An aspartate on a loop of TagF, a type VI secretion system-associated protein from Pseudoalteromonas, offered this 68-residue minibinder two holds: its backbone paired with the binder's first strand, and its carboxylate met a binder lysine.

Target: MSDQAVNMGYCGKVPSRGDFIAHQLERSFQVPWNEWLQSVVAVSKEQLGDMWTERYLTSPVWHFALSSGACGANAMCGSFIPSVDAVGRHFPFTVAAITNSKPLDCYNNDFATQEYEDAVLNVLEDSVDLPSWFKSVNEQYQQPKADIEELLLTRSGDPSKESLSVMLAPSADANTLLHNLLSSRYANYCLWWTHGSCLVEPCLLVTPGLPAISQFSAMLDGRWQHWDWNHSQKLDRETA

Starting binder: MKYKPMIYAFRLEAGGWTYYFWLDTKEKMLYVLAREKGVLRAQGYAYALTEEEVEEMVEIIEEIKRQN

Predicted starting complex, target first:
């Protein structure tokens, strides 16, 4: 695989412009991505009603890693934030890059530092100089390592008979097994994570593609079970 | 000077905090995302404003822009 640096591109709406913008992203990602975002904005507006604007504008930075085939042919990683254009139309702003890394590698590597998040959020000034901003984001972005290997897992349909033996490369760890189990269950899985906001606790999400349109509101208001997510919580010593 | 956009978006740094503001002049709402250095989890707030408060905030935003 090429080891050429892969810079982030961007798409969406920003306060400094009156129209949709895009830069350095392939159409094969942009089209399905922005169709999904348009749908989730419309549906979440209906679902959340009068509270939508507050929930949307105060929602967290969301990071993502998409398997190849989940949203276009390339594996992608990046982030999206709530945004509004210069004429008041709400639509998220996305930064993303093509990656050779599996989604779990993207999550385990540290591209989503506070400095990176702040650089992304700085697009939200209505006086921003987009070329200077784009340079600063790419200075903060670190391409994730590609440490996880594909394995050929032999699986049984009966869990009680599924003893596994897995050969690991010297640099591999439990994440190699985890990725391959996720891949066997979900095929083109996606990971989504956030460091949280007032309503949305820090979390990691796994989806079998882009999230269902009807479920996106949970990413704004943190009500996972209400919006049909299978929500797992840490056991509290008081509730054990 | 009259405010021109329906939504102002501006950023302020103070005392180890970074604030991202949205001022909606039509709905008279201020939305704030506050981030503390060294703390990854953000704080979010929303405030209803009077017309006078909107006018004062627009004046402040425009003064900040002139200084930059």
């Amino acid at each position: 695989m090429s080891d050429q640096a892969v810079n982030m591109g961007y798409c969406g709406k920003v306060p400094s412009r009156g129209d949709f913008i895009a830069h350095q992203l392939e159409r094969s990602f942009q089209v399905p991505w922005n169709e999904w975002l348009q749908s989730v904005v419309a549906v979440s507006k209906e679902q959340l009603g009068d509270m939508w604007t507050e929930r949307y504008l105060t929602s967290p930075v969301w990071h993502f890693a998409l398997s190849s085939g989940a949203c276009g042919a390339n594996a992608m990683c990046g982030s999206f934030i709530p945004s509004v254009d210069a004429v008041g139309r709400h639509f998220p702003f996305t930064v993303a890059a093509i990656t050779n890394s599996k989604p779990l590698d993207c999550y385990n590597n540290d591209f989503a530092t506070q400095e990176y998040e702040d650089a992304v959020l700085n697009v939200l000034e209505d006086s921003v100089d987009l070329p200077s901003w784009f340079k600063s984001v790419n200075e903060q972005y670190q391409q994730p390592k590609a440490d996880i290997e594909e394995l050929l897992l032999t699986r049984s349909g009966d869990p009680s008979k599924e003893s596994l033996s897995v050969m690991l490369a010297p640099s591999a760890d439990a994440n190699t097994l985890l990725h391959n189990l996720l891949s066997s269950r979900y095929a083109n899985y996606c990971l989504w994570w956030t460091h949280g906001s007032c309503l949305v606790e820090p979390c990691l999400l796994v989806t079998p593609g882009l999230p269902a349109i009807s479920q996106f509101s949970a990413m704004l208001d943190g009500r996972w079970q209400h919006w049909d997510w299978n929500h797992s919580q840490k056991l509290d010593r008081e509730t054990a | 000077m009259k405010y021109k956009p329906m939504i102002y978006a501006f950023r302020l740094e103070a005392g180890g905090w970074t604030y991202y503001f949205w001022l909606d002049t039509k709905e008279k709402m201020l939305y704030v995302l506050a981030r503390e250095k060294g703390v990854l989890r953000a704080q979010g707030y929303a405030y209803a404003l009077t017309e006078e408060e909107v006018e004062e905030m627009v004046e402040i935003i425009e003064e900040i822009k002139r200084q930059n």

Every structure and effect here came from computational prediction, with nothing measured. Residues belong to the binder unless marked as the target's.

## Positions 35 and 40

Leucine in place of Arg35, with valine in place of Leu40, was a large setback for predicted binding. Arg35 had formed salt bridges with target Glu117 and Asp118, while Leu40 lay against target Gln114 and His195. The mutant could not be placed reliably, so lost charge pairing is only a possible cause.

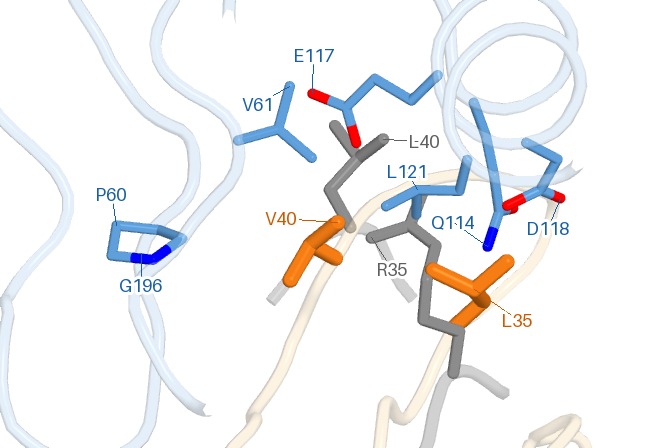
Leucine and valine (orange) in place of Arg35 and Leu40 (gray), overlaid on the parent's pose, with target Gln114, Glu117 and Asp118 (blue). Throughout, dashed lines are the polar contacts of just the one model drawn; the discussion ignores those that don't recur across predictions.

## Positions 5 and 20

With alanine in place of Pro5 and isoleucine in place of Tyr20, modelled binding stayed about the same. Tyrosine's hydrogen bonds to target Asp118 and Asn122 disappeared, but isoleucine touched target Leu124 as well as Leu121, perhaps compensating through hydrophobic contact.

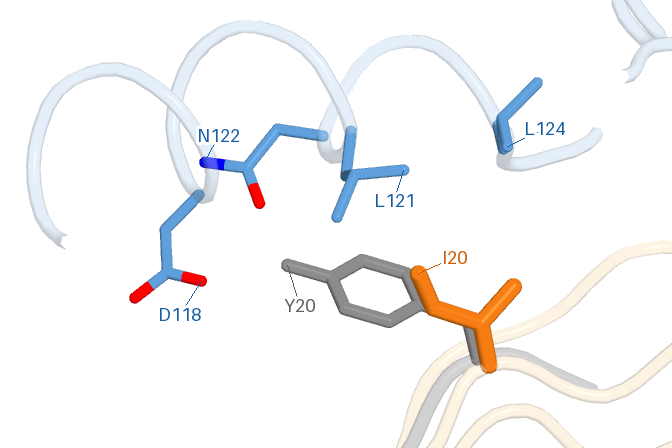
Isoleucine in place of Tyr20, with target Leu121, Asn122 and Leu124.

## Positions 32 and 41

Serine in place of Val32 and asparagine in place of Arg41 rendered the binder far less sticky in the prediction. Arg41 had bonded to target Ser197's backbone and paired with target Glu201, whereas Val32 hardly met TagF. No dependable pose emerged; short, neutral asparagine probably could not stand in for arginine.

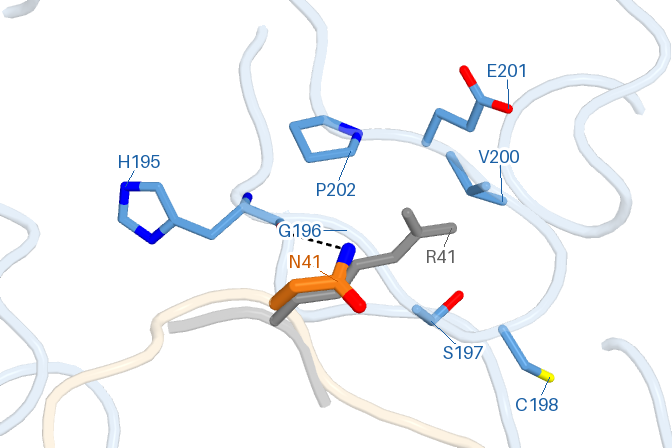
Asparagine in place of Arg41, with target Ser197 and Glu201.

## Positions 41 and 45

Isoleucine in place of Arg41, with glutamine in place of Tyr45, was a severe setback for computed binding. The pose was again uncertain. Tyr45 had only grazed target Thr58, so suspicion fell on losing arginine, though neither mutant isolated it.

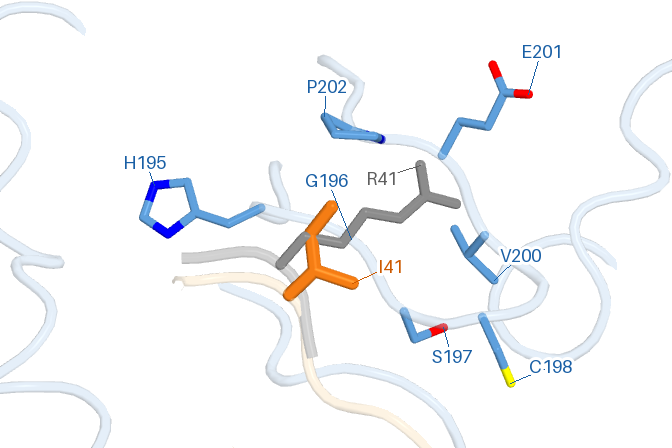
Isoleucine in place of Arg41, with target Gly196, Ser197 and Glu201.

## Positions 20 and 42

With tryptophan in place of Tyr20 and leucine in place of Ala42, predicted binding improved, and this mutant became the parent. Tryptophan lay against target Asp118 and Leu121, still hydrogen-bonding to target Asn122. Leu42 kept the backbone bond to target Gly196 and also reached target Leu121. Either may have helped cover that helix.

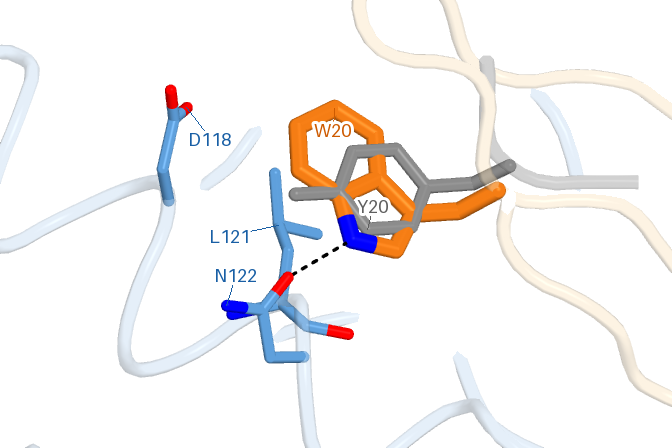
Tryptophan in place of Tyr20, with target Asp118, Leu121 and Asn122.

## Positions 38 and 44

Valine in place of Gly38 and arginine in place of Gly44 left the modelled binder far less sticky. Gly38's loop backbone had bonded to target Gln114, and Gly44 had brushed target Thr58 and Cys198. Side chains might strain the loop or crowd the interface, but there was no trustworthy pose to check.

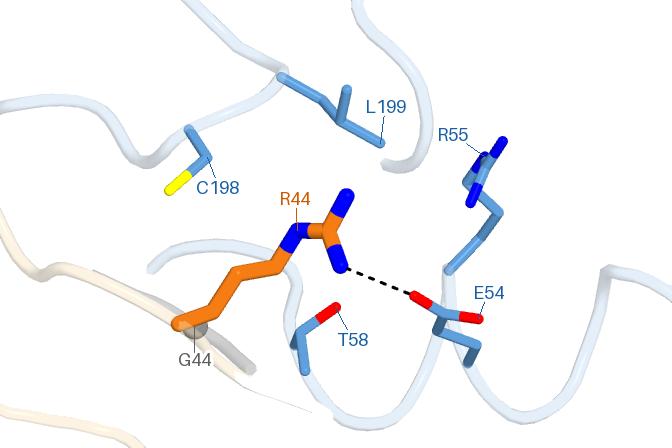
Arginine in place of Gly44, with target Glu54, Thr58 and Cys198.

## Positions 33 and 65

Phenylalanine in place of both Leu33 and Lys65 was a major setback for predicted binding. Phe33 touched more of the target, adding its Ser59, Pro82 and Leu121, but the binder's helix lost its salt bridge to target Asp126. That loss, or crowding by Phe33, could be responsible.

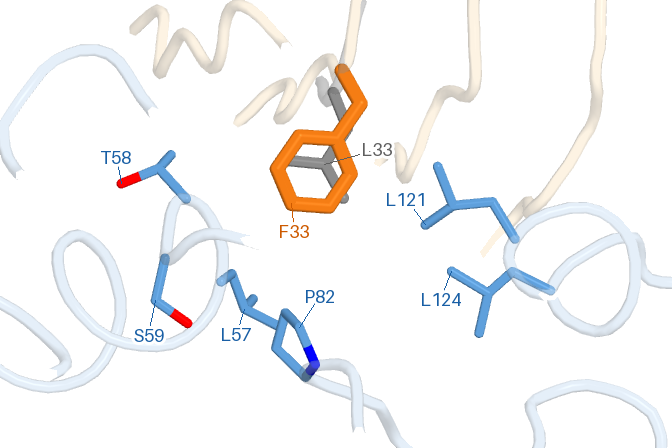
Phenylalanine in place of Leu33, with target Thr58, Ser59, Pro82 and Leu121.

## Positions 5 and 22

With lysine in place of Pro5 and leucine in place of Trp22, computed binding strengthened, and both changes were carried forward. Lys5 gave a previously idle loop position a salt bridge to target Asp126. Leu22 kept target Leu57 and Val84 but gave up target Pro82 and Leu124, making the new charge pair the more visible explanation.

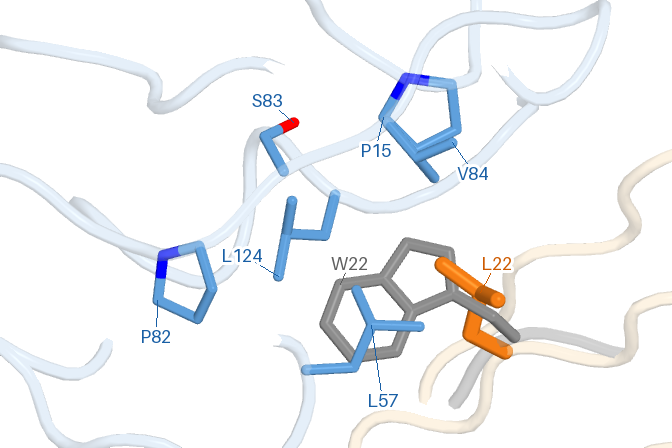
Leucine in place of Trp22, with target Leu57, Pro82, Val84 and Leu124.

## Positions 9 and 10

Glycine in place of Ala9 and alanine in place of Phe10 made the binder stickier in the model, giving a new parent. Gly9 shed contacts with target Pro15 and Glu125 but retained the backbone bonds to target Asp126; Ala10 only skimmed the surface. Leu22 now reached target Pro15 and Leu124, suggesting that the trimmed strand let the sheet settle better.

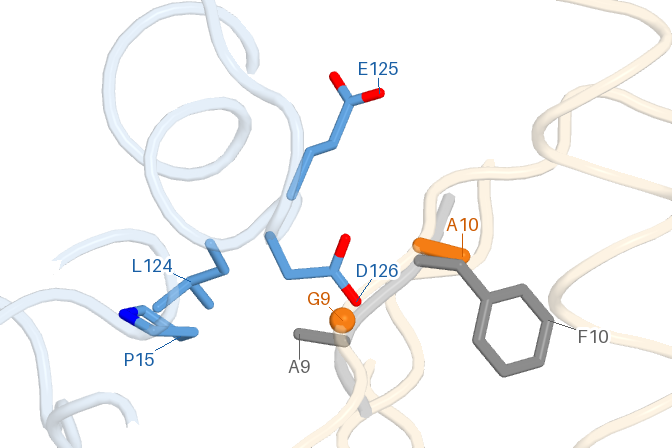
Glycine and alanine in place of Ala9 and Phe10, with target Pro15 and Asp126.

## Positions 11 and 41

Proline in place of Arg11, with lysine in place of Arg41, was a large setback for expected binding. Pro11 lost the bonds to target Asn122 and Glu125, and may have distorted its strand. Lys41 preserved the salt bridge to target Glu201 but missed target Ser197's backbone, so charge alone may not suffice there.

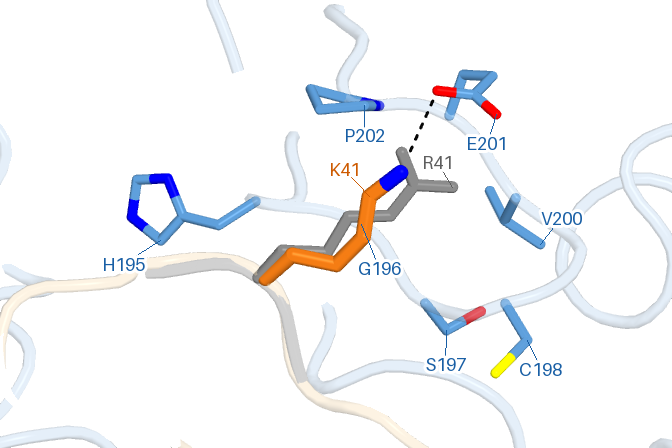
Lysine in place of Arg41, with target Ser197 and Glu201.

## Positions 5 and 11

With arginine in place of Lys5 and tyrosine in place of Arg11, predicted binding held roughly level, and the parent stayed. Arg5 still paired with target Asp126 and added a bond to its backbone. Tyr11 rested on target Asn122 and Glu125 without arginine's polar bonds, suggesting those were replaceable.

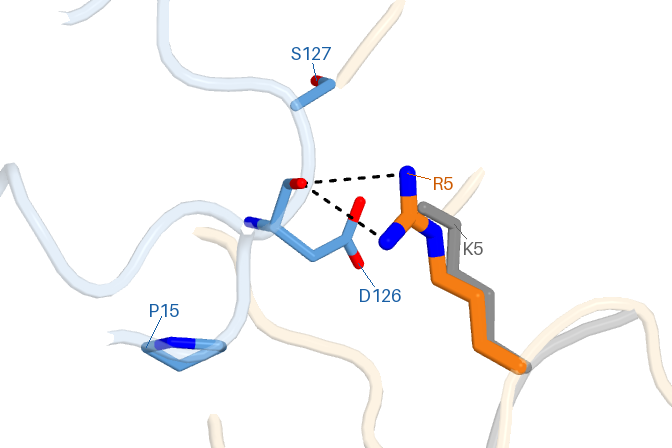
Arginine in place of Lys5, with target Asp126 and Ser127.

## Positions 22 and 40

Phenylalanine in place of Leu22 and glutamine in place of Leu40 rendered the binder less sticky in the prediction. Phe22 touched the same target residues as leucine, leaving any cost there unexplained. Polar Gln40 kept target His195 but lost target Gln114, possibly loosening the loop.

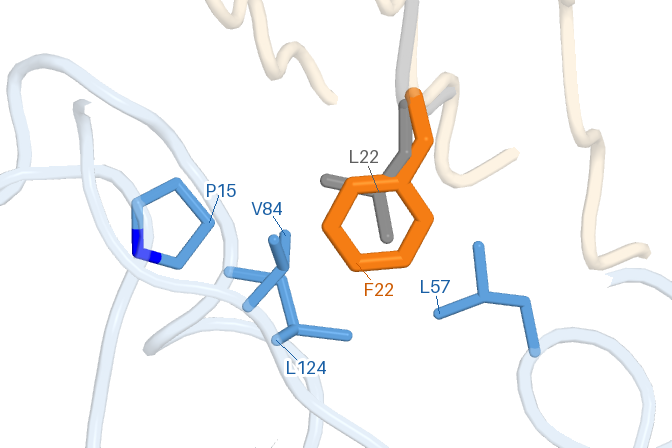
Phenylalanine in place of Leu22, with target Pro15, Val84 and Leu124.

## Positions 33 and 57

Lysine in place of Leu33, with isoleucine in place of Met57, was neutral for modelled binding and was not kept. Where leucine had made glancing contacts, lysine reached the backbones of target Leu57 and Ser59, perhaps offsetting packing lost elsewhere. Position 57 made no lasting contact either way.

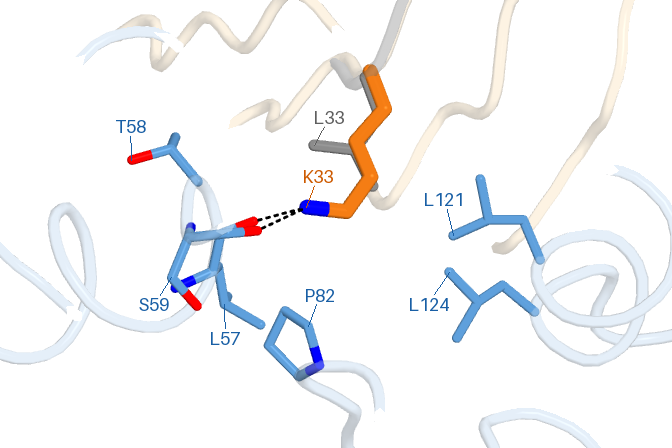
Lysine in place of Leu33, with target Leu57, Ser59 and Leu121.

## Positions 9 and 45

With lysine in place of Gly9 and phenylalanine in place of Tyr45, computed binding weakened sharply. Lys9 touched target Pro15 and Leu124 but lost the backbone-to-backbone bond with target Asp126, as though its bulk displaced the strand. Position 45 remained marginal to the interface.

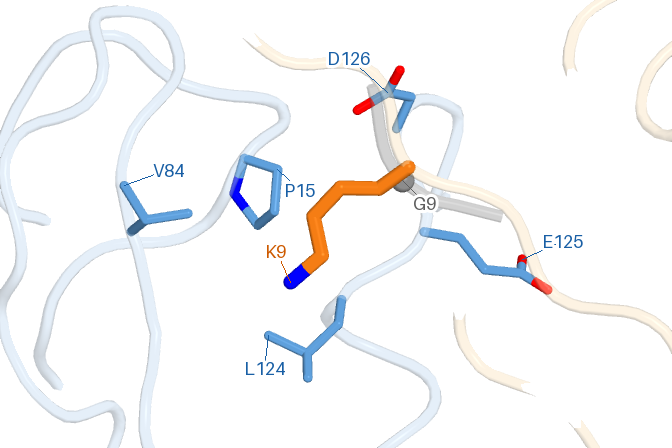
Lysine in place of Gly9, with target Pro15, Leu124 and Asp126.

## Positions 35 and 39

Histidine in place of Arg35 and aspartate in place of Val39 left the binder about as sticky in the model, so the parent stood. Histidine exchanged salt bridges for hydrogen bonds with target Glu117 and Asp118. Position 39 still held target Gln114 through its backbone, which may explain its tolerance.

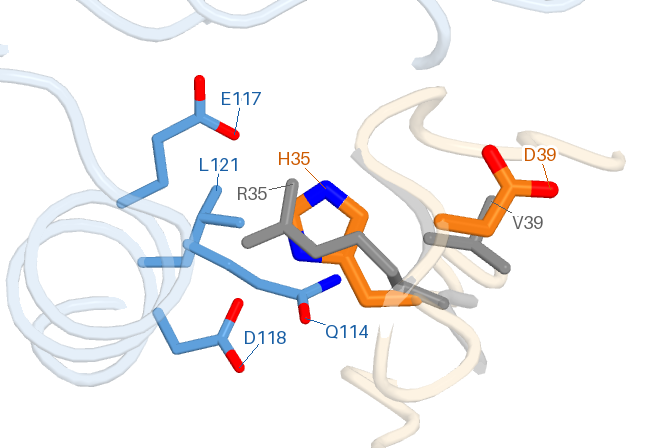
Histidine and aspartate in place of Arg35 and Val39, with target Gln114, Glu117 and Asp118.

## What the predictions favor

The best design, far ahead of the start in predicted binding, carried Lys5, Gly9, Ala10, Trp20, Leu22 and Leu42.

Final binder: MKYKKMIYGARLEAGGWTYWFLLDTKEKMLYVLAREKGVLRLQGYAYALTEEEVEEMVEIIEEIKRQN

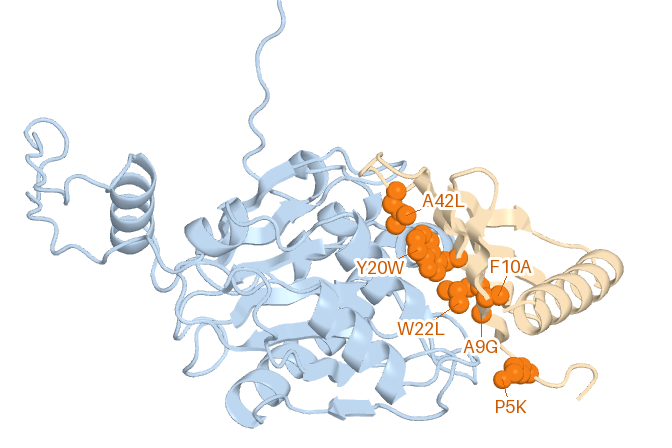
The final complex, with TagF pale blue, the binder pale orange and side chains differing from the start as orange spheres.

Because changes came in pairs, individual preferences remain inferences. Around target Asp126, the predictions favor positive side chains at binder positions 5 and 65, and a tiny residue at 9 that permits backbone pairing. Over target Leu121, they favor tryptophan at 20 with leucine at 42; against the hydrophobic patch around target Val84, leucine at 22 rather than an aromatic ring. Position 35 suits a hydrogen-bond donor for target Glu117 and Asp118, while leucine at 40 and arginine at 41 suit the target loop from His195 to Glu201.

They disfavor replacing Arg41, putting proline at 11, adding bulk at glycines 9, 38 and 44, and placing hydrophobic side chains opposite the target's carboxylates at binder positions 35 and 65.